# Tuning a two-helix minibinder on a thioesterase sheet

The surface this binder covered, on a thioesterase from Cellvibrionales, was mostly β-sheet. Its strands carried a mix of charged, polar and aromatic side chains, with a loop at one edge and a helix nearby. The binder, 70 residues long, lay across it with an N-terminal loop and two helices.

Target sequence: MSRNAVTTEATVAGFNELLGIQLCGYKNGVYRLELAVGPQHLHRAGSVHGGVFLALLDTVMSRSVQSDSPGVSPAPTMQLSGNFFRPLAKGRIYAEGRVINRSRKTAVAEGKLFDAQHRLLAQGGAVFLVTERKPLA

Starting binder: SDEFTIPSAERWIRNFRKEIEKLKAEIARKKNASGRKTAAERAELREDKQSLRDVRRFRAQLQDELAELQ

Structure prediction before any mutation:
Amino acid sequence: MSRNAVTTEATVAGFNELLGIQLCGYKNGVYRLELAVGPQHLHRAGSVHGGVFLALLDTVMSRSVQSDSPGVSPAPTMQLSGNFFRPLAKGRIYAEGRVINRSRKTAVAEGKLFDAQHRLLAQGGAVFLVTERKPLA
Amino acid sequence: SDEFTIPSAERWIRNFRKEIEKLKAEIARKKNASGRKTAAERAELREDKQSLRDVRRFRAQLQDELAELQ
Repeated sequence: MSRNAVTTEATVAGFNELLGIQLCGYKNGVYRLELAVGPQHLHRAGSVHGGVFLALLDTVMSRSVQSDSPGVSPAPTMQLSGNFFRPLAKGRIYAEGRVINRSRKTAVAEGKLFDAQHRLLAQGGAVFLVTERKPLA
Repeated sequence: SDEFTIPSAERWIRNFRKEIEKLKAEIARKKNASGRKTAAERAELREDKQSLRDVRRFRAQLQDELAELQ
């Protein structure tokens, strides 16, 4: 069924695609994404692995930085931290990220993960190195 | 170009509307259950009511954002 060669030599399935992260976009200072929890996300005790929460936090915060400053190159994460408040074994995770501080070379973002009832699952902060995107010409 | 899209907003609103109805039904069920509630059951009911308020507020925010996109 890989008939369409969607993971051909032109593209390689990335980490977001591997996890099943669905990017939803940016509006009013907030980037949003979601993830449908599947068996591949669970640790042996049956809840979503903390590493998955961190991946979601990193992704949503990084995307918020990119969206907040469209002329800025996607920047590597310099520091990432997370606090985990509530486990989840099934359903969907809804993520929001926003830039909370910006300097010339760095951006600080905050991310939050919610369950389907808008209960807080996790919260994190990250620092990103930002540089202005060079014009092509 | 990576803007929060109308289909995404509509999907989130639809999903949270379904969850609101589930939560309302669960709250009603717990309120109408016969017998005295334990402390744990009362705490659970309070938490469900708080979740209902939070989800309703978030859905209203999403509806406002959808209106701005249209």

Structures and outcomes alike were computed, with a model's score for the interface standing in for any experiment. Each trial mutated the best design so far, the baseline, and was compared with it.

## Trial 1: D2->N + R11->K + L23->F + L69->I

With D2->N + R11->K + L23->F + L69->I, predicted affinity decreased sharply. In the starting binder, D2 and R11 formed salt bridges with target R63 and E34, while L23 and L69 rested against target Q117 and K27. The variant could not be placed reliably on the target, so its contacts were unknown and no single mutation could be blamed. The starting design remained the baseline.

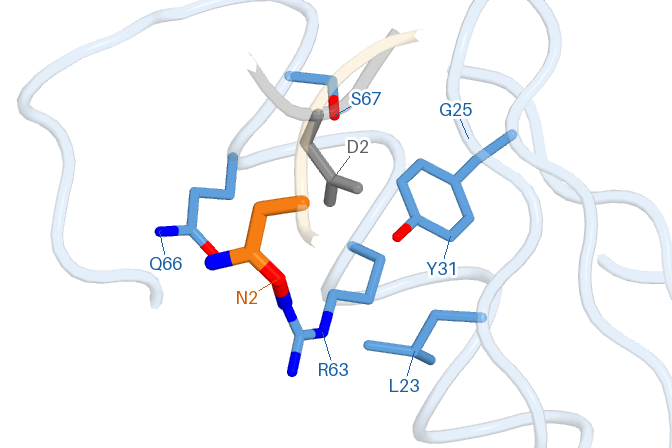
Binder D2->N near target Y31 and R63, with the old side chain in gray, the new one in orange and target residues in blue. Each close-up shows one of several predicted models, with close polar atoms joined by dashes; the discussion ignores those that don't recur across predictions.

## Trial 2: R11->Q

R11->Q alone was far inferior by the score and was dropped. Arginine at this helix 1 position had paired with target E34. Glutamine can hydrogen bond, but it is shorter and uncharged. The model again found no trustworthy binding mode, which suggested that arginine's reach and charge helped to anchor the helix.

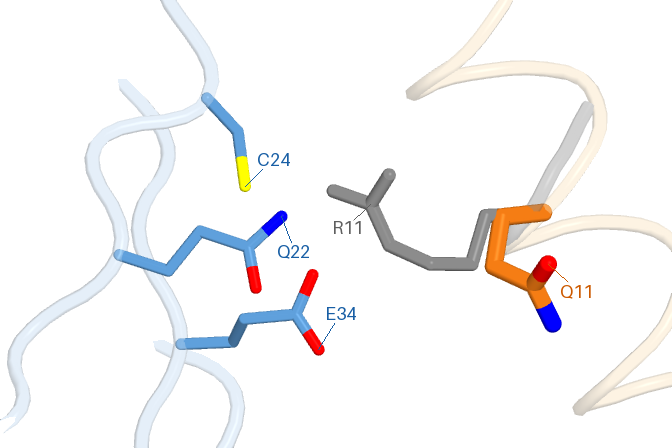
Binder R11->Q with target Q22, C24 and E34.

## Trial 3: N15->H + L23->F + E65->K + E68->M

The combination N15->H + L23->F + E65->K + E68->M brought a large decrease in predicted affinity. Binder N15 had hydrogen bonded to target Y94, and on helix 2, E65 and E68 had formed salt bridges with target R32 and K27. Removing both acids and adding a lysine beside that basic patch plausibly hurt, but the variant's placement was too uncertain to tell. None of the four was kept.

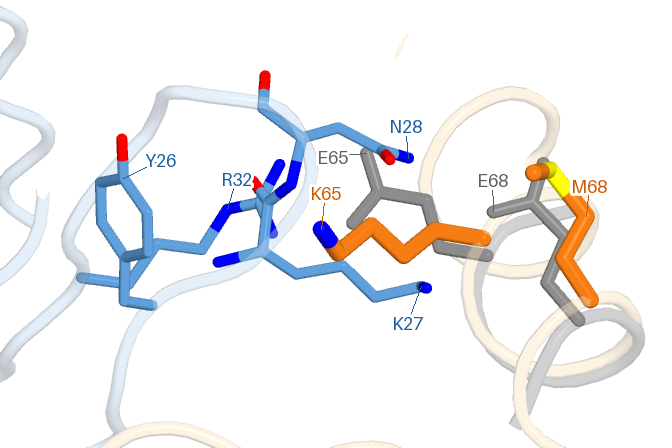
Binder E65->K + E68->M, laid onto the earlier design's pose, with target K27, N28 and R32.

## Trial 4: D2->N + E3->A + R11->Q + E65->P

D2->N + E3->A + R11->Q + E65->P scored far below the baseline and was discarded, with no dependable model of the complex. Binder E3 had only grazed the target, but the other mutations removed the charges that paired with target R63, E34 and R32. Proline also tends to disrupt helices. Since R11->Q had caused a large drop by itself, little could be learned about the rest.

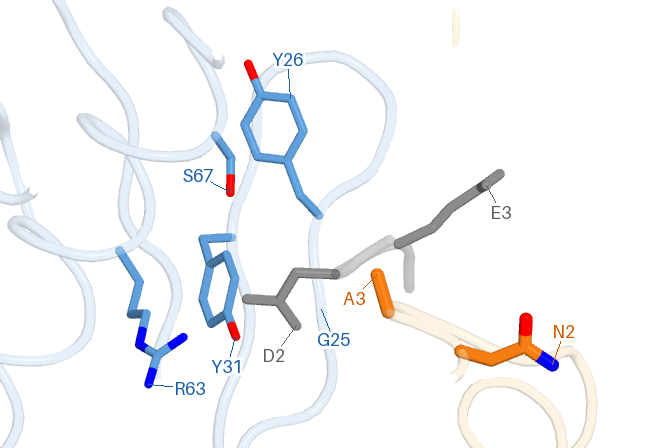
Binder D2->N + E3->A, laid onto the earlier design's pose, with target Y26, Y31 and R63.

## Trial 5: D2->M

Predicted affinity decreased with D2->M. Methionine kept this loop position's backbone hydrogen bond to target Y26 and settled against target L23, C24 and G25. However, aspartate's salt bridge to target R63 and its packing against Y31 disappeared, and binder F4 lost contact with target K27. The new packing apparently did not make up for these losses, so D2 stayed.

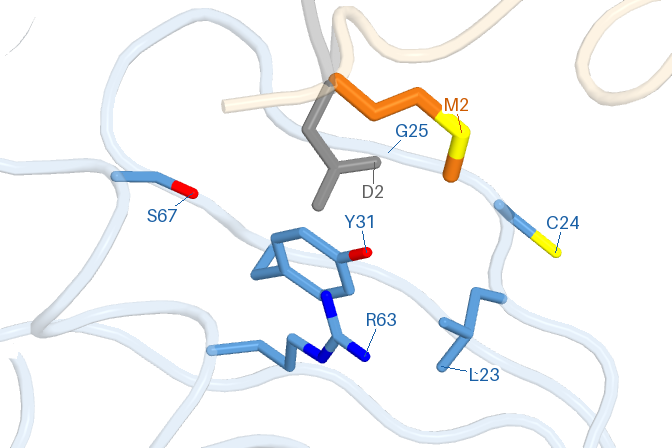
Binder D2->M with target L23, C24, G25, Y31 and R63.

## Trial 6: W12->I

W12->I was inferior by the score. From helix 1, tryptophan had spread over target C24, R32, E34 and Y94 and hydrogen bonded to E34. Isoleucine reached only C24. A small, branched side chain probably could not cover this broad stretch of sheet, and it had no hydrogen bond donor. The baseline kept W12.

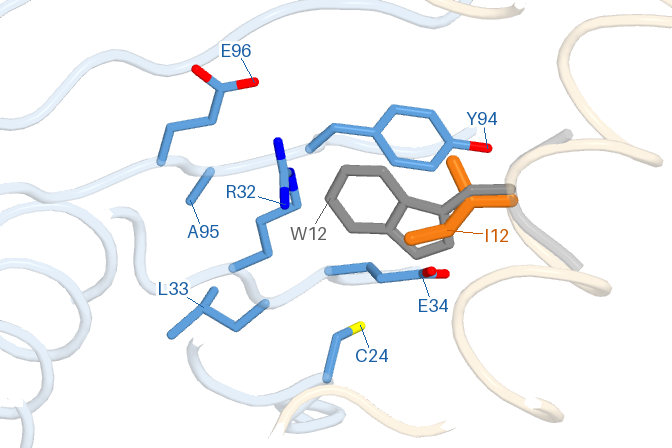
Binder W12->I with target C24, R32, E34 and Y94.

## Trial 7: F4->M + W12->Q + K22->D + Q50->A

Together, F4->M + W12->Q + K22->D + Q50->A decreased predicted affinity and were set aside. Binder M4 kept the backbone bond to target Y26 but lost phenylalanine's packing against C24, Y26 and R32. Binder Q12 still hydrogen bonded to target E34, yet no longer packed against it or R32. Binder positions 22 and 50 made no lasting contact before or after. Despite a few new contacts elsewhere, the loss of two aromatic rings was the likeliest cause, though their shares could not be separated.

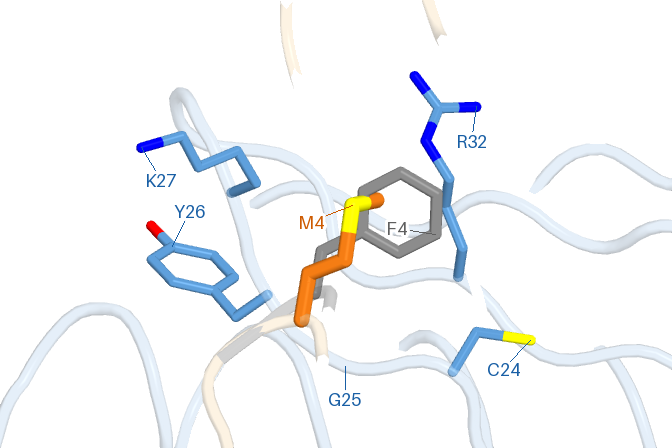
Binder F4->M with target C24, G25, Y26, K27 and R32.

## Trial 8: F58->Y

F58->Y increased predicted affinity by a large margin and became the baseline. On helix 2, phenylalanine had lain against target E96 and H118. Tyrosine preserved that packing and added hydrogen bonds to target R32 and E96. A hydroxyl can both donate and accept such bonds, which likely suited a spot between opposite charges. Nearby, binder S51 gained packing against target R119, while V55 lost its packing against target Q117.

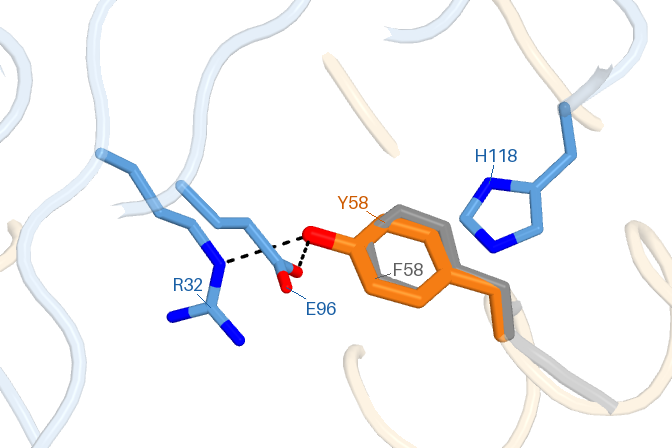
Binder F58->Y with target R32, E96 and H118.

## Trial 9: E19->G

E19->G was superior by the score and was carried forward. The helix 1 glutamate had pressed against target A116, which glycine only brushed. Binder F16 now reached target H118, and V55 regained Q117, although binder E47 lost its salt bridges to target R86 and R119, and S51 its hydrogen bond to R119. Glycine is usually unfavorable in a helix, but removing the side chain may have let the binder fit better around the target's loop.

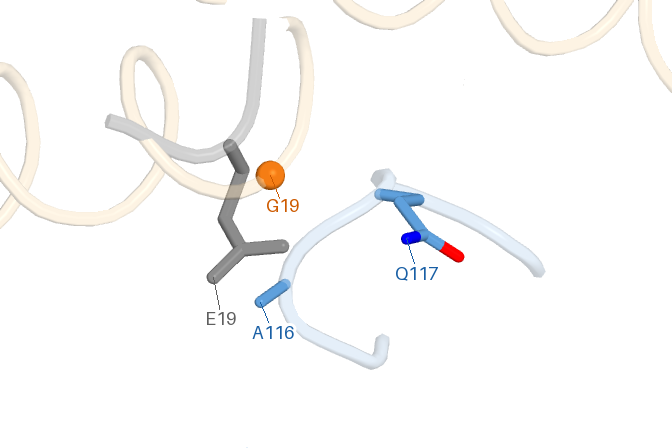
Binder E19->G with target A116 and Q117.

## Trial 10: L69->F

L69->F lowered predicted affinity, so leucine was retained. Near the end of helix 2, both side chains packed against target K27, and the variant even added a contact between binder F4 and target G25. The contacts did not explain the decrease.

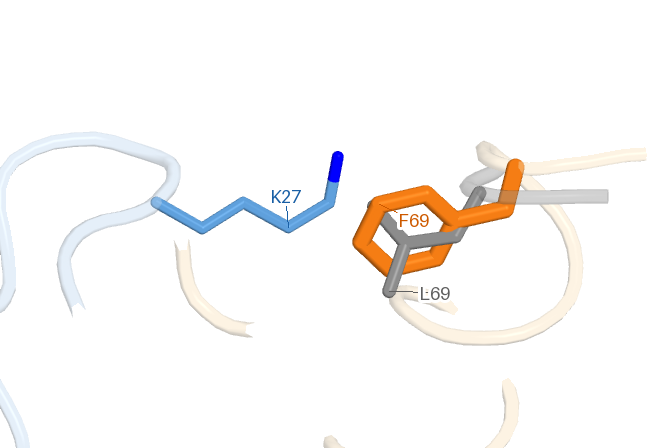
Binder L69->F with target K27.

## Trial 11: S51->D

S51->D left predicted affinity about level. In the baseline, this helix 2 serine made only glancing contact with target Q117 and R119, whereas aspartate formed a salt bridge with R119. Ion pairs near the edge of an interface compete with water, which may be why this one added no clear benefit. The mutation was not kept.

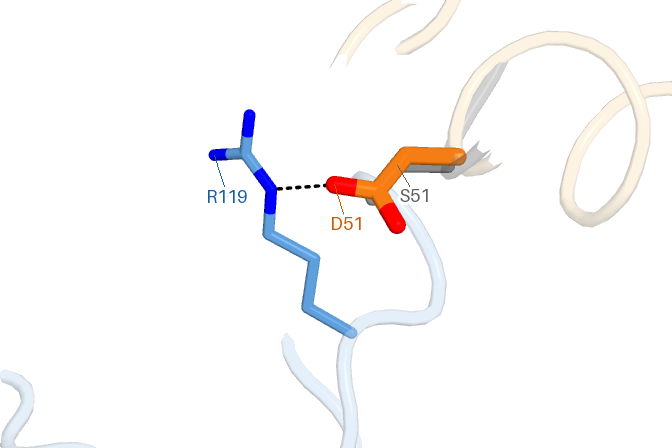
Binder S51->D with target R119.

## Trial 12: S8->A + N15->D + D54->S + Y58->K

Predicted affinity increased with S8->A + N15->D + D54->S + Y58->K, and all four entered the baseline. On helix 1, A8 packed against target C24 as serine had. Binder D15 kept the hydrogen bond to target Y94, packed against its side chain and added a salt bridge to R92.

On helix 2, S54 hydrogen bonded to target H118, which aspartate had hardly reached. Binder K58 traded tyrosine's hydrogen bonds for a salt bridge with target E96, still lying against H118 but close to the like-charged R32. Binder W12 also gained contact with target E96. Better matching of charges and polar groups probably helped, but no one mutation could be credited.

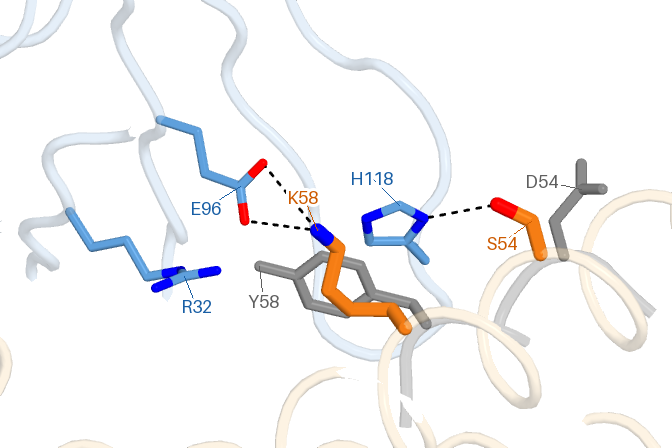
Binder Y58->K + D54->S with target R32, E96 and H118.

## Trial 13: K22->Q

By the score, K22->Q was roughly equal to the baseline. The helix 1 lysine had scarcely met target Q117, while glutamine hydrogen bonded to it. Like the salt bridge in trial 11, this peripheral bond seemed to be worth little, and lysine stayed.

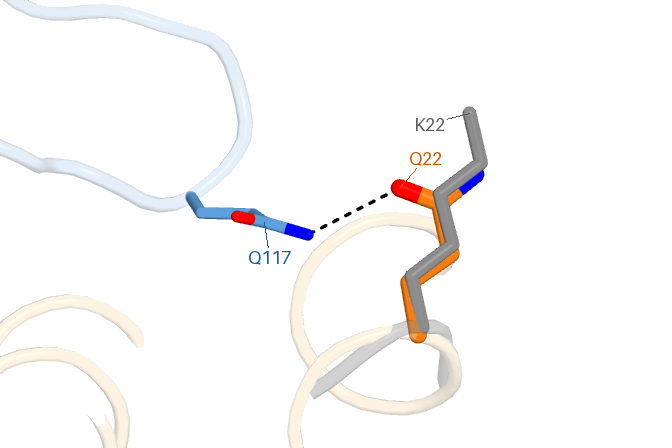
Binder K22->Q with target Q117.

## Trial 14: V55->F

V55->F caused a steep decrease in predicted affinity and was rejected. Both side chains packed from helix 2 against target Q117 and H118, but the losses appeared on helix 1, where W12 stopped packing against target E34 and F16 against A116. The larger ring may have acted as a wedge, shifting the binder away from those contacts.

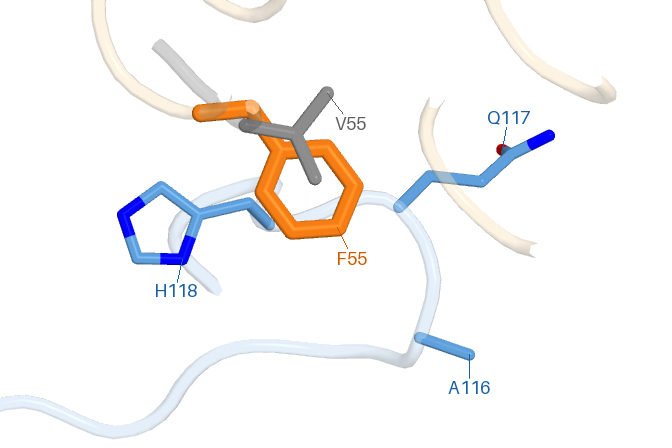
Binder V55->F with target A116, Q117 and H118.

## Trial 15: W12->R

W12->R proved far inferior by the score, leaving the baseline unchanged. Arginine formed a salt bridge with target E34 and a hydrogen bond to the backbone of L33, but it lost tryptophan's packing against C24 and E96 and put a positive charge beside R32. Binder F4 also lost its packing against target C24 and R32, and its backbone bond to Y26. Taken with the isoleucine and glutamine variants, this suggested that tryptophan's broad ring mattered more than a polar bond to E34.

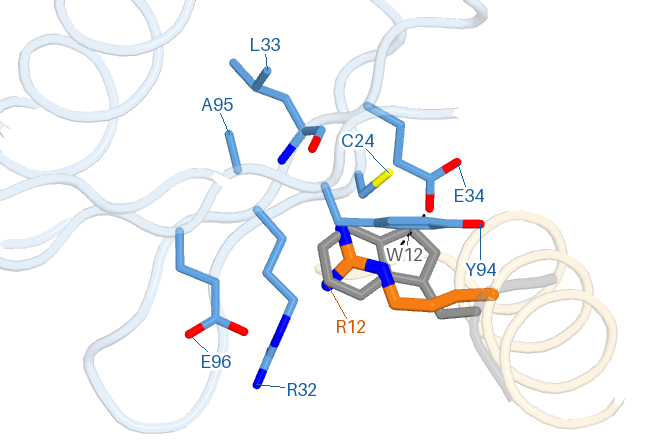
Binder W12->R with target C24, R32, L33, E34, Y94 and E96.

## Trial 16: E3->L

E3->L made no real difference to predicted affinity and was not adopted. In the binder's N-terminal loop, glutamate only skimmed target C24, G25 and Y26, and leucine did the same while also grazing K27. With so little contact, the side chain's chemistry probably mattered little.

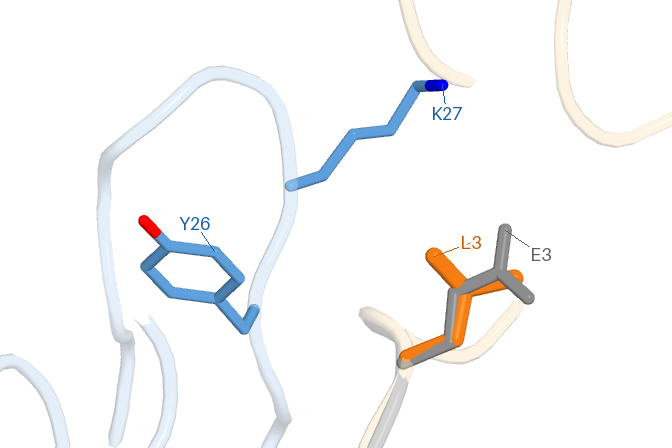
Binder E3->L with target Y26 and K27.

## Trial 17: F16->L

With F16->L, predicted affinity decreased greatly. From helix 1, phenylalanine had spanned target Y94, A116 and H118, while leucine lost Y94 and only brushed the other two. Binder W12 also lost its packing against target E34, and S54 and E65 lost hydrogen bonds to target H118 and N28. Leucine was apparently too small to bridge the sheet and the loop, so F16 stayed.

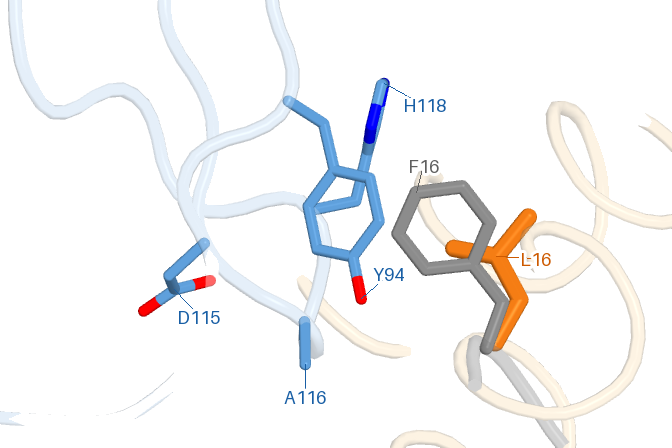
Binder F16->L with target Y94, A116 and H118.

## The final design

The best design was the one from trial 12, far superior to the start by the score and with a confidently predicted interface. It carried S8->A + N15->D + E19->G + D54->S + F58->K, with position 58 having passed through tyrosine.

Final binder: SDEFTIPAAERWIRDFRKGIEKLKAEIARKKNASGRKTAAERAELREDKQSLRSVRRKRAQLQDELAELQ

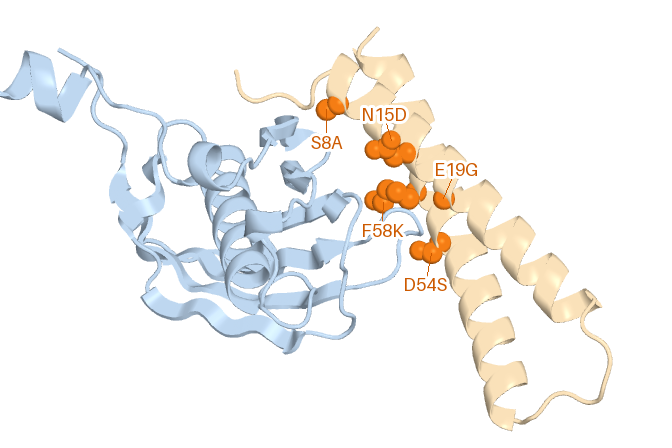
The final complex, with the target in pale blue, the binder in pale orange and side chains that differ from the start as orange spheres.

## What this target wants

The predictions favored large aromatic side chains at the heart of the interface: binder W12 across target C24, R32, E34, Y94 and E96, and F16 against Y94, A116 and H118. Binder F4 covered target C24, K27 and R32, though it was never mutated alone.

Around that core, they favored complementary charges, with binder D2 facing target R63 and R11 facing E34. Position 58 did best with a polar tip that reached target E96. Binder D15 and S54 suited target R92 and H118, but arrived only as part of a group. The acids at binder positions 65 and 68 paired with target R32 and K27, and were likewise never tested singly.

Beside the target's A116–H118 loop, the predictions favored small residues: glycine at binder position 19 and valine at 55. They argued against phenylalanine at 55 or 69, replacing the rings at 12 or 16, and removing the charges at 2 or 11. Extra polar bonds at the rim, from binder positions 22 and 51, brought no clear predicted gain.